# A nanobody against ribosomal protein uL18: the interface, residue by residue

An asparagine at the end of a helix marked this site on large ribosomal subunit protein uL18 from Candidatus Pacearchaeota. The CDR2 loop of the starting binder, a 119-residue nanobody, gathered around it, while CDR1 and CDR3 reached nearby strands. All structures and binding effects described here were computed, and none was measured.

Target sequence: MINVPKRRRREGKTDYKHRKRMLKGEKARVLFKKTNKRIIGQYVISKESQDYVIITANSGELLAMGWPKEWEGSLKSLPAAYLTGLLLGKKIKDNDKTNNEGVLDLGLYRNVKKSRIYAYAKGIIDAGIKMPVNEKMFPDKERIEGMHMKKDVKEVIEKITKKLGAKK

Starting nanobody: DVQLVESGGGLVQAGGSLRLSCAASGFTFVYYSMYWGRQAPGKGREWVSGILPKSGHTYYADSVKGRFTISRDNAKNTLYLQMNNLKPEDTALYYCARDFYDTPDGVYWGQGTQVTVSS

A model of the two together, with the target as the first chain:
């Protein structure tokens, strides 16, 4: 039984020190996270020294939108990161139209050009969220569209992108 | 402790209806997006529907759209799934879920409630 350790973990409040460091900008923060199986995007607003995770998007949700279950293209690939970002941006706007800005927070990830983080960021921006990111950091369109993957994957990515209402 | 307890499953004829409930505790329910997922025999778990915390905006898998309705009651910390016009293909173990949890897939899943649709 691990109830005692769980009792010390409060949802949305488990890392006060990291949260305090992230309050510098006082804007909503857009976080990127990889788990063993998934890419997770988060939109976080801080009020009165307390973080609120307002919206989360999980790359596993893409399976309900047409991402094939059998394909080797992982739910942690560049296209999956882009689509997860697009999904997050759509959810942000769907949940509260006044939330239309954010700041990309790399957390502990290195600032690497053309990375999954920047595919994710591109998706959020394409969904209509105002987020300052240098355009040179984004992966090439070919990589986001899965050109290194099977042709069927490219077509699936295009269909999911259209479902999520991307302006590209 | 986070706890999600599903109920309302059962055996129903094709074309019938069921309403699933999920009682949530151990976290501030109103802050979180909530989801239903399902797992049919011999298949992986799949997302079925989701609902956002502030607006109540809803999302559905194509296979259930127009037949299923997700809703939440923040005062009772309860998530619902109204399932109409059920088909044999809907037979599955149905799970309530909350995302943003420390697991390999980032999701906390309940124990599930069985739905069986006979032809």
């Amino acid at each position: 039984m691990i109830n005692v350790p769980k009792r010390r973990r409060r949802e949305g409040k488990t890392d006060y020190k990291h949260r305090k460091r992230m309050l510098k900008g006082e804007k909503a923060r857009v976080l990127f996270k990889k788990t063993n199986k998934r890419i997770i995007g988060q939109y976080v607003i801080s009020k009165e020294s307390q973080d609120y995770v307002i919206i989360t998007a999980n790359s596993g949700e893409l399976l309900a939108m047409g991402w094939p279950k059998e394909w080797e293209g992982s739910l942690k690939s560049l296209p999956a990161a882009y689509l997860t970002g697009l999904l997050l941006g759509k959810k942000i706007k769907d949940n509260d139209k006044t939330n239309n800005e954010g700041v990309l927070d790399l957390g502990l990830y290195r600032n690497v050009k053309k990375s999954r983080i920047y595919a994710y960021a591109k998706g959020i921006i394409d969904a209509g969220i105002k987020m300052p990111v240098n355009e040179k950091m984004f992966p090439d369109k070919e990589r986001i569209e899965g050109m290194h993957m099977k042709k069927d994957v490219k077509e699936v990515i295009e269909k999911i992108t259209k479902k999520l209402g991307a302006k590209k | 402790d986070v706890q999600l307890v599903e109920s309302g499953g059962g055996l129903v004829q094709a074309g019938g209806s069921l309403r699933l409930s999920c009682a949530a505790s151990g976290f501030t329910f109103v802050y979180y997006s909530m989801y239903w997922g399902r797992q049919a025999p011999g298949k992986g778990r799949e997302w079925v529907s989701g609902i956002l915390p502030k607006s109540g905006h809803t999302y559905y898998a194509d296979s259930v759209k127009g037949r299923f309705t997700i809703s939440r009651d923040n005062a009772k910390n309860t998530l619902y799934l109204q399932m109409n016009n059920l088909k044999p293909e809907d037979t599955a173990l149905y799970y309530c879920a909350r995302d943003f949890y420390d697991t390999p897939d980032g999701v906390y899943w309940g124990q599930g409630t069985q739905v069986t649709v006979s032809s």

That asparagine was the target's N95, flanked by the acidic D94 and D96. Numbering runs sequentially along each chain and follows no antibody scheme.

## CDR1 and CDR3 along the strands

In trial 1, Y31D outperformed the starting design in predicted binding. Like the tyrosine, the aspartate lay against target Y52, but the pose shifted and its backbone also hydrogen-bonded to that of target I54. The smaller side chain may have let CDR1 approach the strand more closely. The mutation was carried forward.

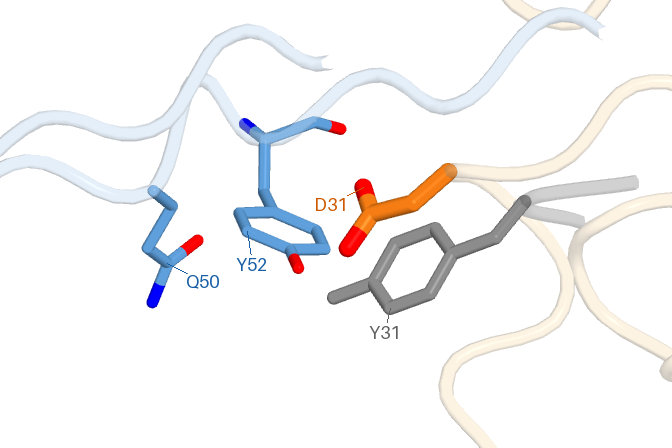
Y31D beside target Q50 and Y52, with the old side chain gray, the new one orange and target residues blue. Dashes in these pictures mark polar contacts in a single prediction; some don't hold up in repeat predictions, and the text doesn't count them.

Trial 2, F100G, was predicted to bind tighter than the best design so far. The phenylalanine had rested on target N58 and bonded to it through its backbone, whereas the glycine backbone bonded to target Q42. In the shifted pose, binder D99 reached target I55 and binder Y101 reached target L31, although binder S33 lost its backbone pairing with target I54. Removing the ring plausibly let CDR3 settle differently, and F100G was kept.

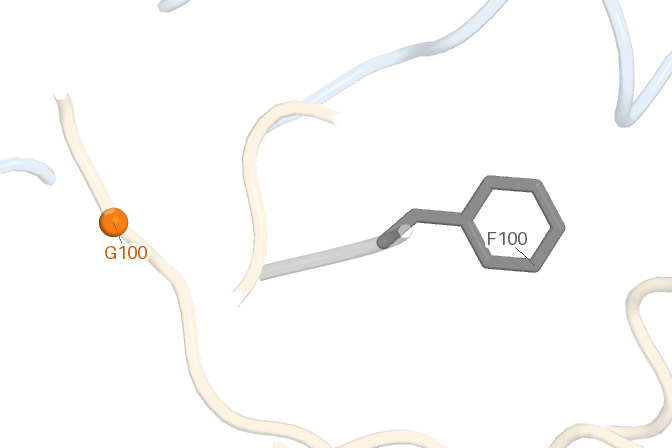
F100G, with the old binder laid onto the new pose.

## CDR2 at the helix end

With S55Q in trial 3, expected binding was far weaker than that of the best design so far. The serine had nestled against target N95, bonding to it through its own backbone, and had also hydrogen-bonded to the backbone of target D94. Glutamine held no lasting contact, the pose moved, and binder P53 and K54 lost contacts too. Although polar, it was probably too long for this turn.

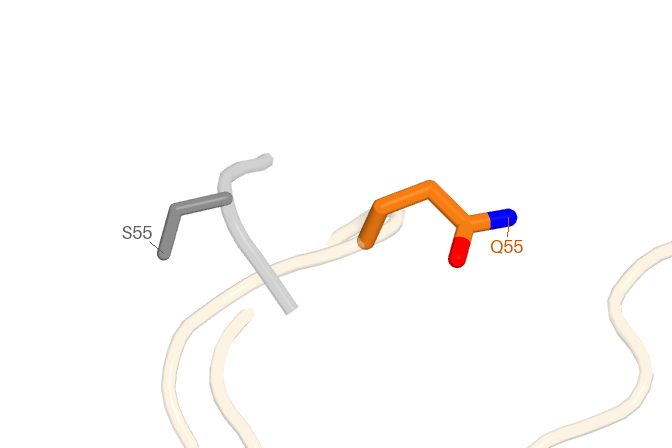
S55Q, with the old binder laid onto the new pose.

In trial 4, S55W performed worse in the models than the best design so far. Tryptophan stayed against target N95 and bonded to its backbone, but the serine's original hydrogen bonds were gone. Both replacements suggested that a small hydroxyl suited the helix end, and S55 stayed.

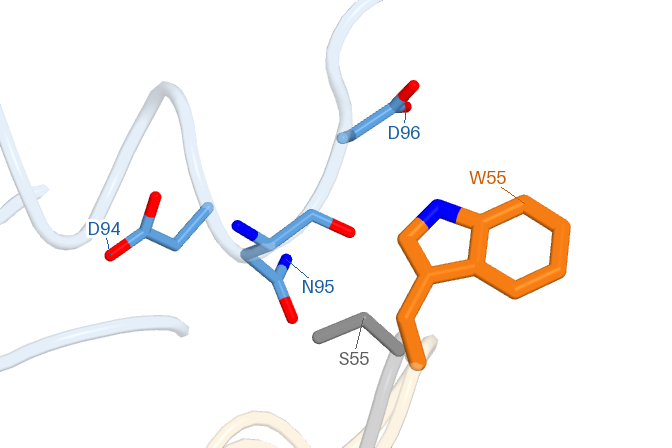
S55W with target D94, N95 and D96.

## CDR3 across the strands

Following D105E in trial 5, the nanobody was predicted to bind far less tightly than the best design so far. The backbone hydrogen bond to target N58 survived, but the pose shifted: binder S33 lost its bond to target I54, and binder L52 left target K91 and N95 for K90. With charge unchanged, the extra length was the likely cause.

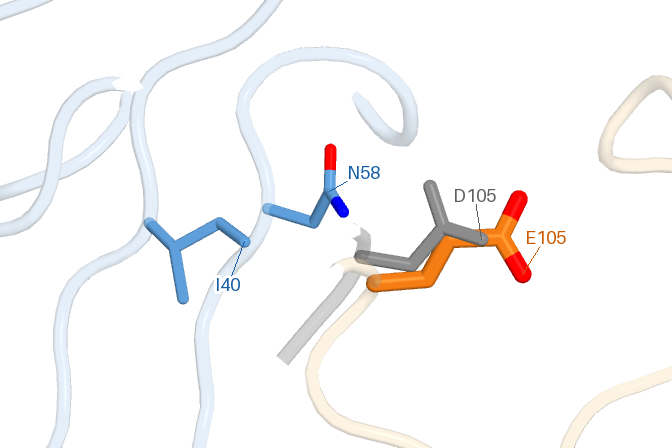
D105E with target I40 and N58.

In trial 6, the computed affinity of Y101V was about level with the best design so far. The tyrosine had covered target L31, D51 and V53 and made a backbone hydrogen bond to target K33. Valine retained only the V53 contact, so the wider footprint appeared dispensable. Y101 was nevertheless retained.

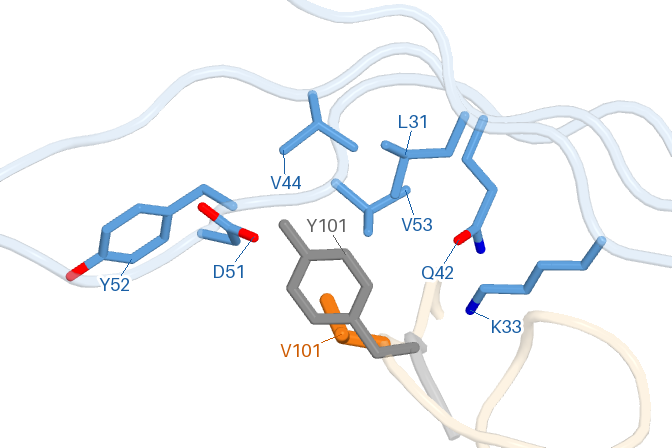
Y101V with target L31, K33, Q42, V44, D51, Y52 and V53.

Trial 7, D99F, fell far short of the best design so far in predicted binding. The aspartate had lain along target V53 and I55 and hydrogen-bonded to target T56. The variant could not be placed reliably on the target. Despite the hydrophobic neighbours, this spot seemed unsuited to a bulky ring with no hydrogen-bonding group.

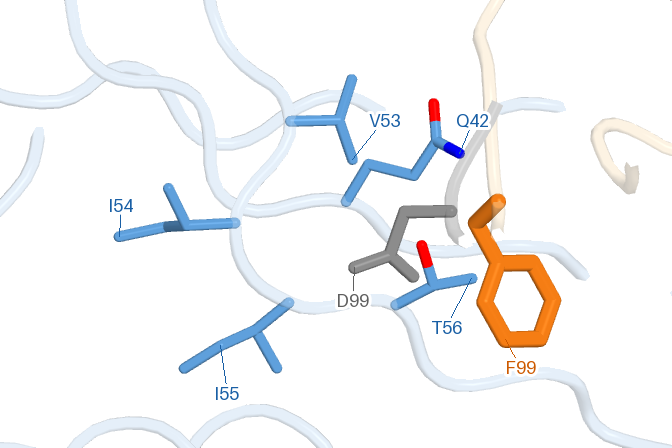
D99F laid onto the earlier design's pose, with target Q42, V53, I54, I55 and T56.

Trial 8, D99N, was modelled as a far weaker binder than the best design so far, again without a trustworthy pose. Asparagine nearly matches aspartate in size, but drops the charge and swaps an acceptor oxygen for a donor group. Both results pointed to a need for the carboxylate near target T56, and D99 stayed.

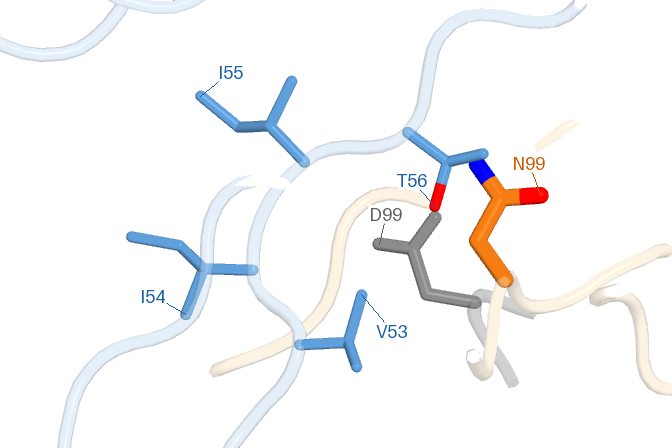
D99N laid onto the earlier design's pose, with target V53, I54, I55 and T56.

## The CDR1 and CDR2 side of the interface

For H57R in trial 9, binding was expected to be weaker than with the best design so far. Histidine and arginine both leaned on target D94, and the added positive charge produced no salt bridge. The contacts did not explain the decline.

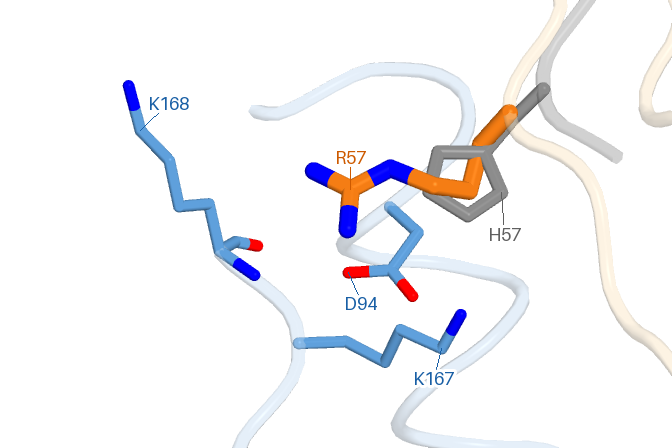
H57R with target D94, K167 and K168.

In trial 10, D31G fared far worse in the predictions than the best design so far. In the pose adopted after F100G, binder D31 had formed a salt bridge with target K47. Glycine gave that up and paired with the backbone of target I54, while the pose shifted and binder K54 lost its salt bridge to target D96. Lost charge pairing and a more flexible loop may have outweighed the new strand contacts.

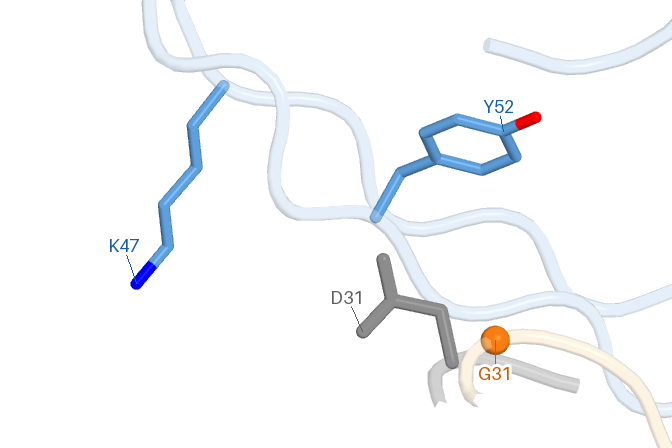
D31G with target K47 and Y52.

After K54Y in trial 11, predicted binding was much looser than for the best design so far. The lysine had supplied a backbone hydrogen bond to target N95 and a salt bridge to target D96. No dependable pose emerged with tyrosine, perhaps because a neutral ring could not replace that charge pair.

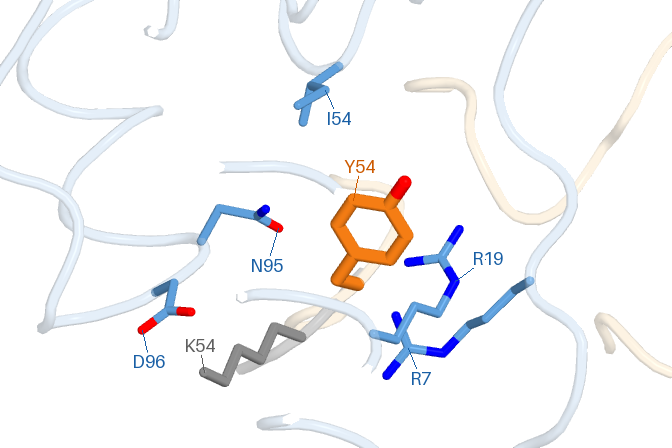
K54Y with target R7, R19, I54, N95 and D96.

In trial 12, F27R improved computed affinity over the best design so far. Neither residue touched the target consistently. Elsewhere, binder Y32 gained contact with target V53, binder L52 met target I55, and binder S33 regained its backbone pairing with target I54. The effect was presumably indirect, perhaps through the shape of CDR1. F27R joined Y31D/F100G.

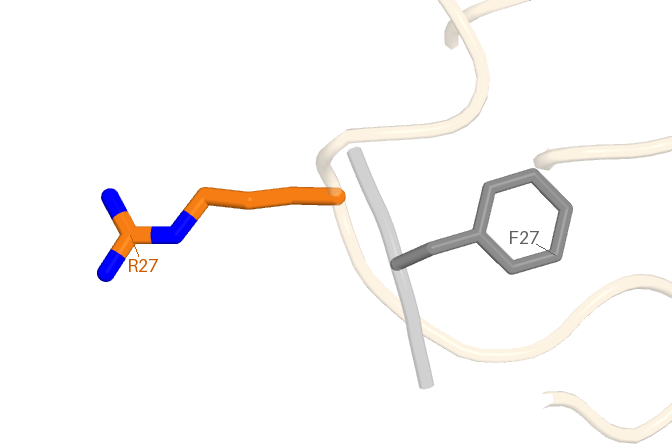
F27R, with the old binder laid onto the new pose.

Trial 13, K54G, greatly underperformed the best design so far in the models. Glycine only grazed target N95 and D96, the salt bridge disappeared, and the strand contacts gained with F27R were lost. Neither a large nor a minimal neutral residue had replaced lysine, suggesting that its charge and reach mattered.

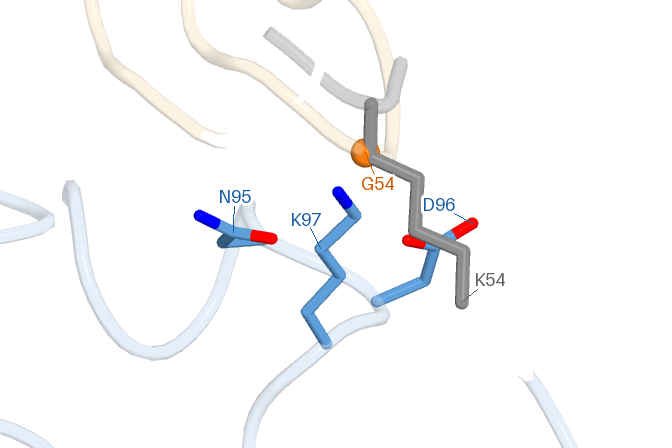
K54G with target N95, D96 and K97.

## The strand face and the I54 backbone

Trial 14, Y101R, was predicted to bind more weakly than the best design so far. Arginine preserved the tyrosine's contacts with target L31, V53 and K33 and formed a salt bridge with target D51, but it also came close to target R29. Repulsion between the arginines could explain why this mutation cost something while neutral valine had been tolerated.

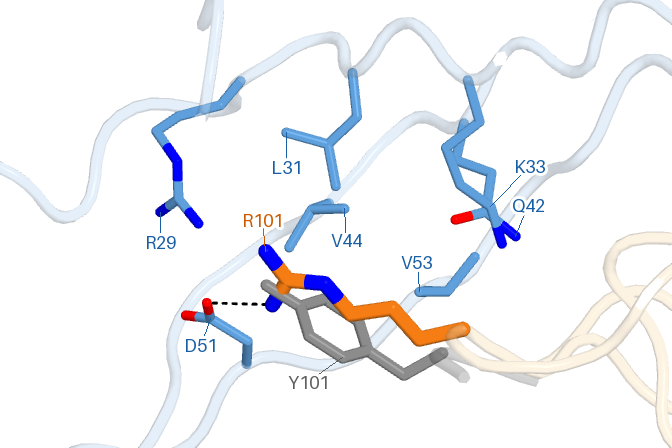
Y101R with target R29, L31, K33, Q42, V44, D51 and V53.

For S33W in trial 15, expected binding was far below that of the best design so far. Serine had hydrogen-bonded to the backbone of target I54 through both its own backbone and its hydroxyl. Tryptophan lost these bonds and lay against target K91, probably because it was too large to sit beside the strand.

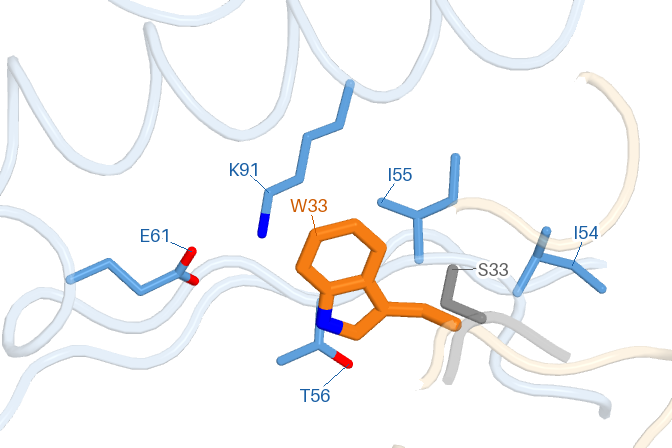
S33W with target I54, I55, T56, E61 and K91.

In trial 16, S33E did far worse than the best design so far in modelled binding. Glutamate exchanged the bonds to target I54 for a salt bridge with target K159, and binder Y59 lost its hold on target D94. The new charge pair apparently could not make up for serine's close fit, and S33 stayed.

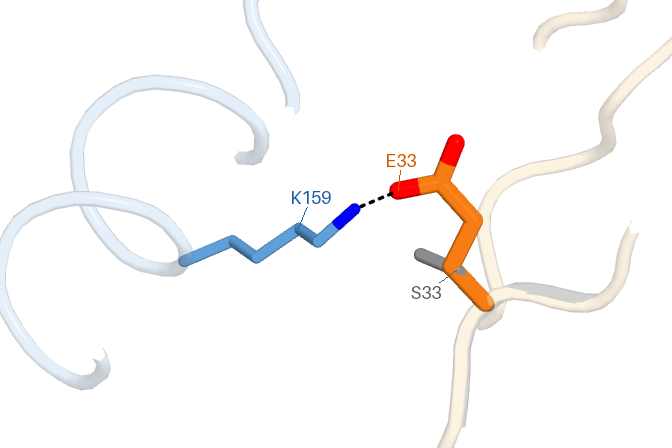
S33E with target K159, the old binder laid onto the new pose.

## The helix face at K91 and D94

Following Y59F in trial 17, the nanobody was predicted to bind about as tightly as the best design so far. The ring remained against target K91, while the hydrogen bond and packing with target D94 were lost. The hydroxyl therefore seemed to add little. The mutation was not carried forward.

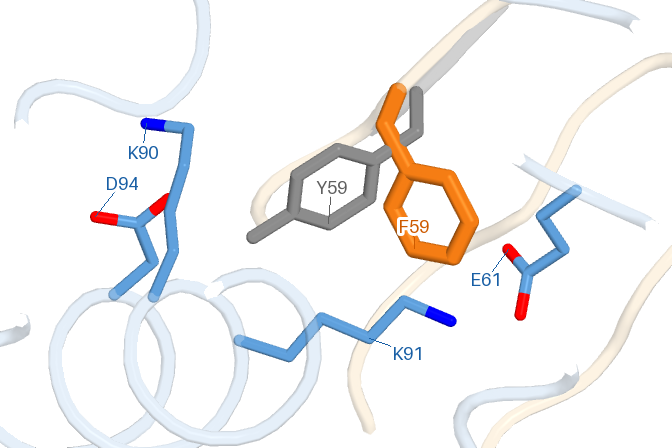
Y59F with target E61, K90, K91 and D94.

## The whole interface

The best design overall was F27R/Y31D/F100G. Its predicted binding was far better than the starting design's, and its interface was modelled with confidence.

Final nanobody: DVQLVESGGGLVQAGGSLRLSCAASGRTFVDYSMYWGRQAPGKGREWVSGILPKSGHTYYADSVKGRFTISRDNAKNTLYLQMNNLKPEDTALYYCARDGYDTPDGVYWGQGTQVTVSS

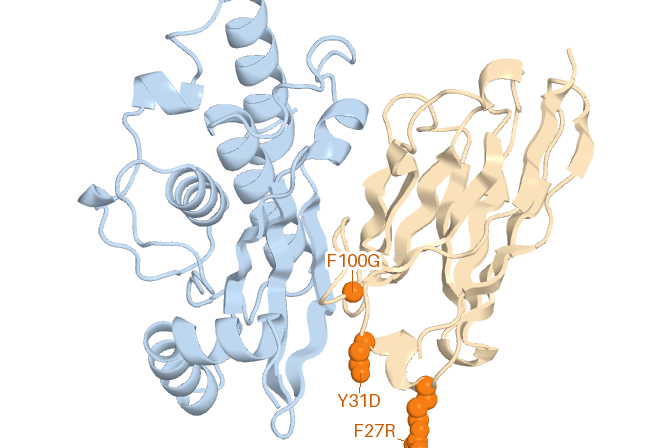
The final complex, with the target pale blue, the binder pale orange and side chains that differ from the start as orange spheres.

Along the target's V53 to T56 strand, the predictions favored short polar side chains able to bond to backbone: serine at binder position 33 and aspartate at 99, where even asparagine fell far short. At the target's D94 to D96 helix end, they favored lysine at binder position 54 for the salt bridge, serine at 55 for close hydrogen bonding, and histidine over arginine at 57.

Around these anchors, the models preferred a binder with glycine over phenylalanine at 100, aspartate over glutamate at 105, and aspartate over tyrosine or glycine at 31. They also preferred arginine to phenylalanine at 27, although neither R27 nor D31 was a steady contact in the final complex. Binder position 101 accepted tyrosine or valine against target V53, and position 59 accepted tyrosine or phenylalanine against target K91.

The predictions argued against enlarging the binder's S33, S55 or D105, removing the charge from its D31, K54 or D99, and placing a positive charge near target R29. They favored a close fit to the strand and helix end over new salt bridges that displaced backbone bonds or brought like charges together.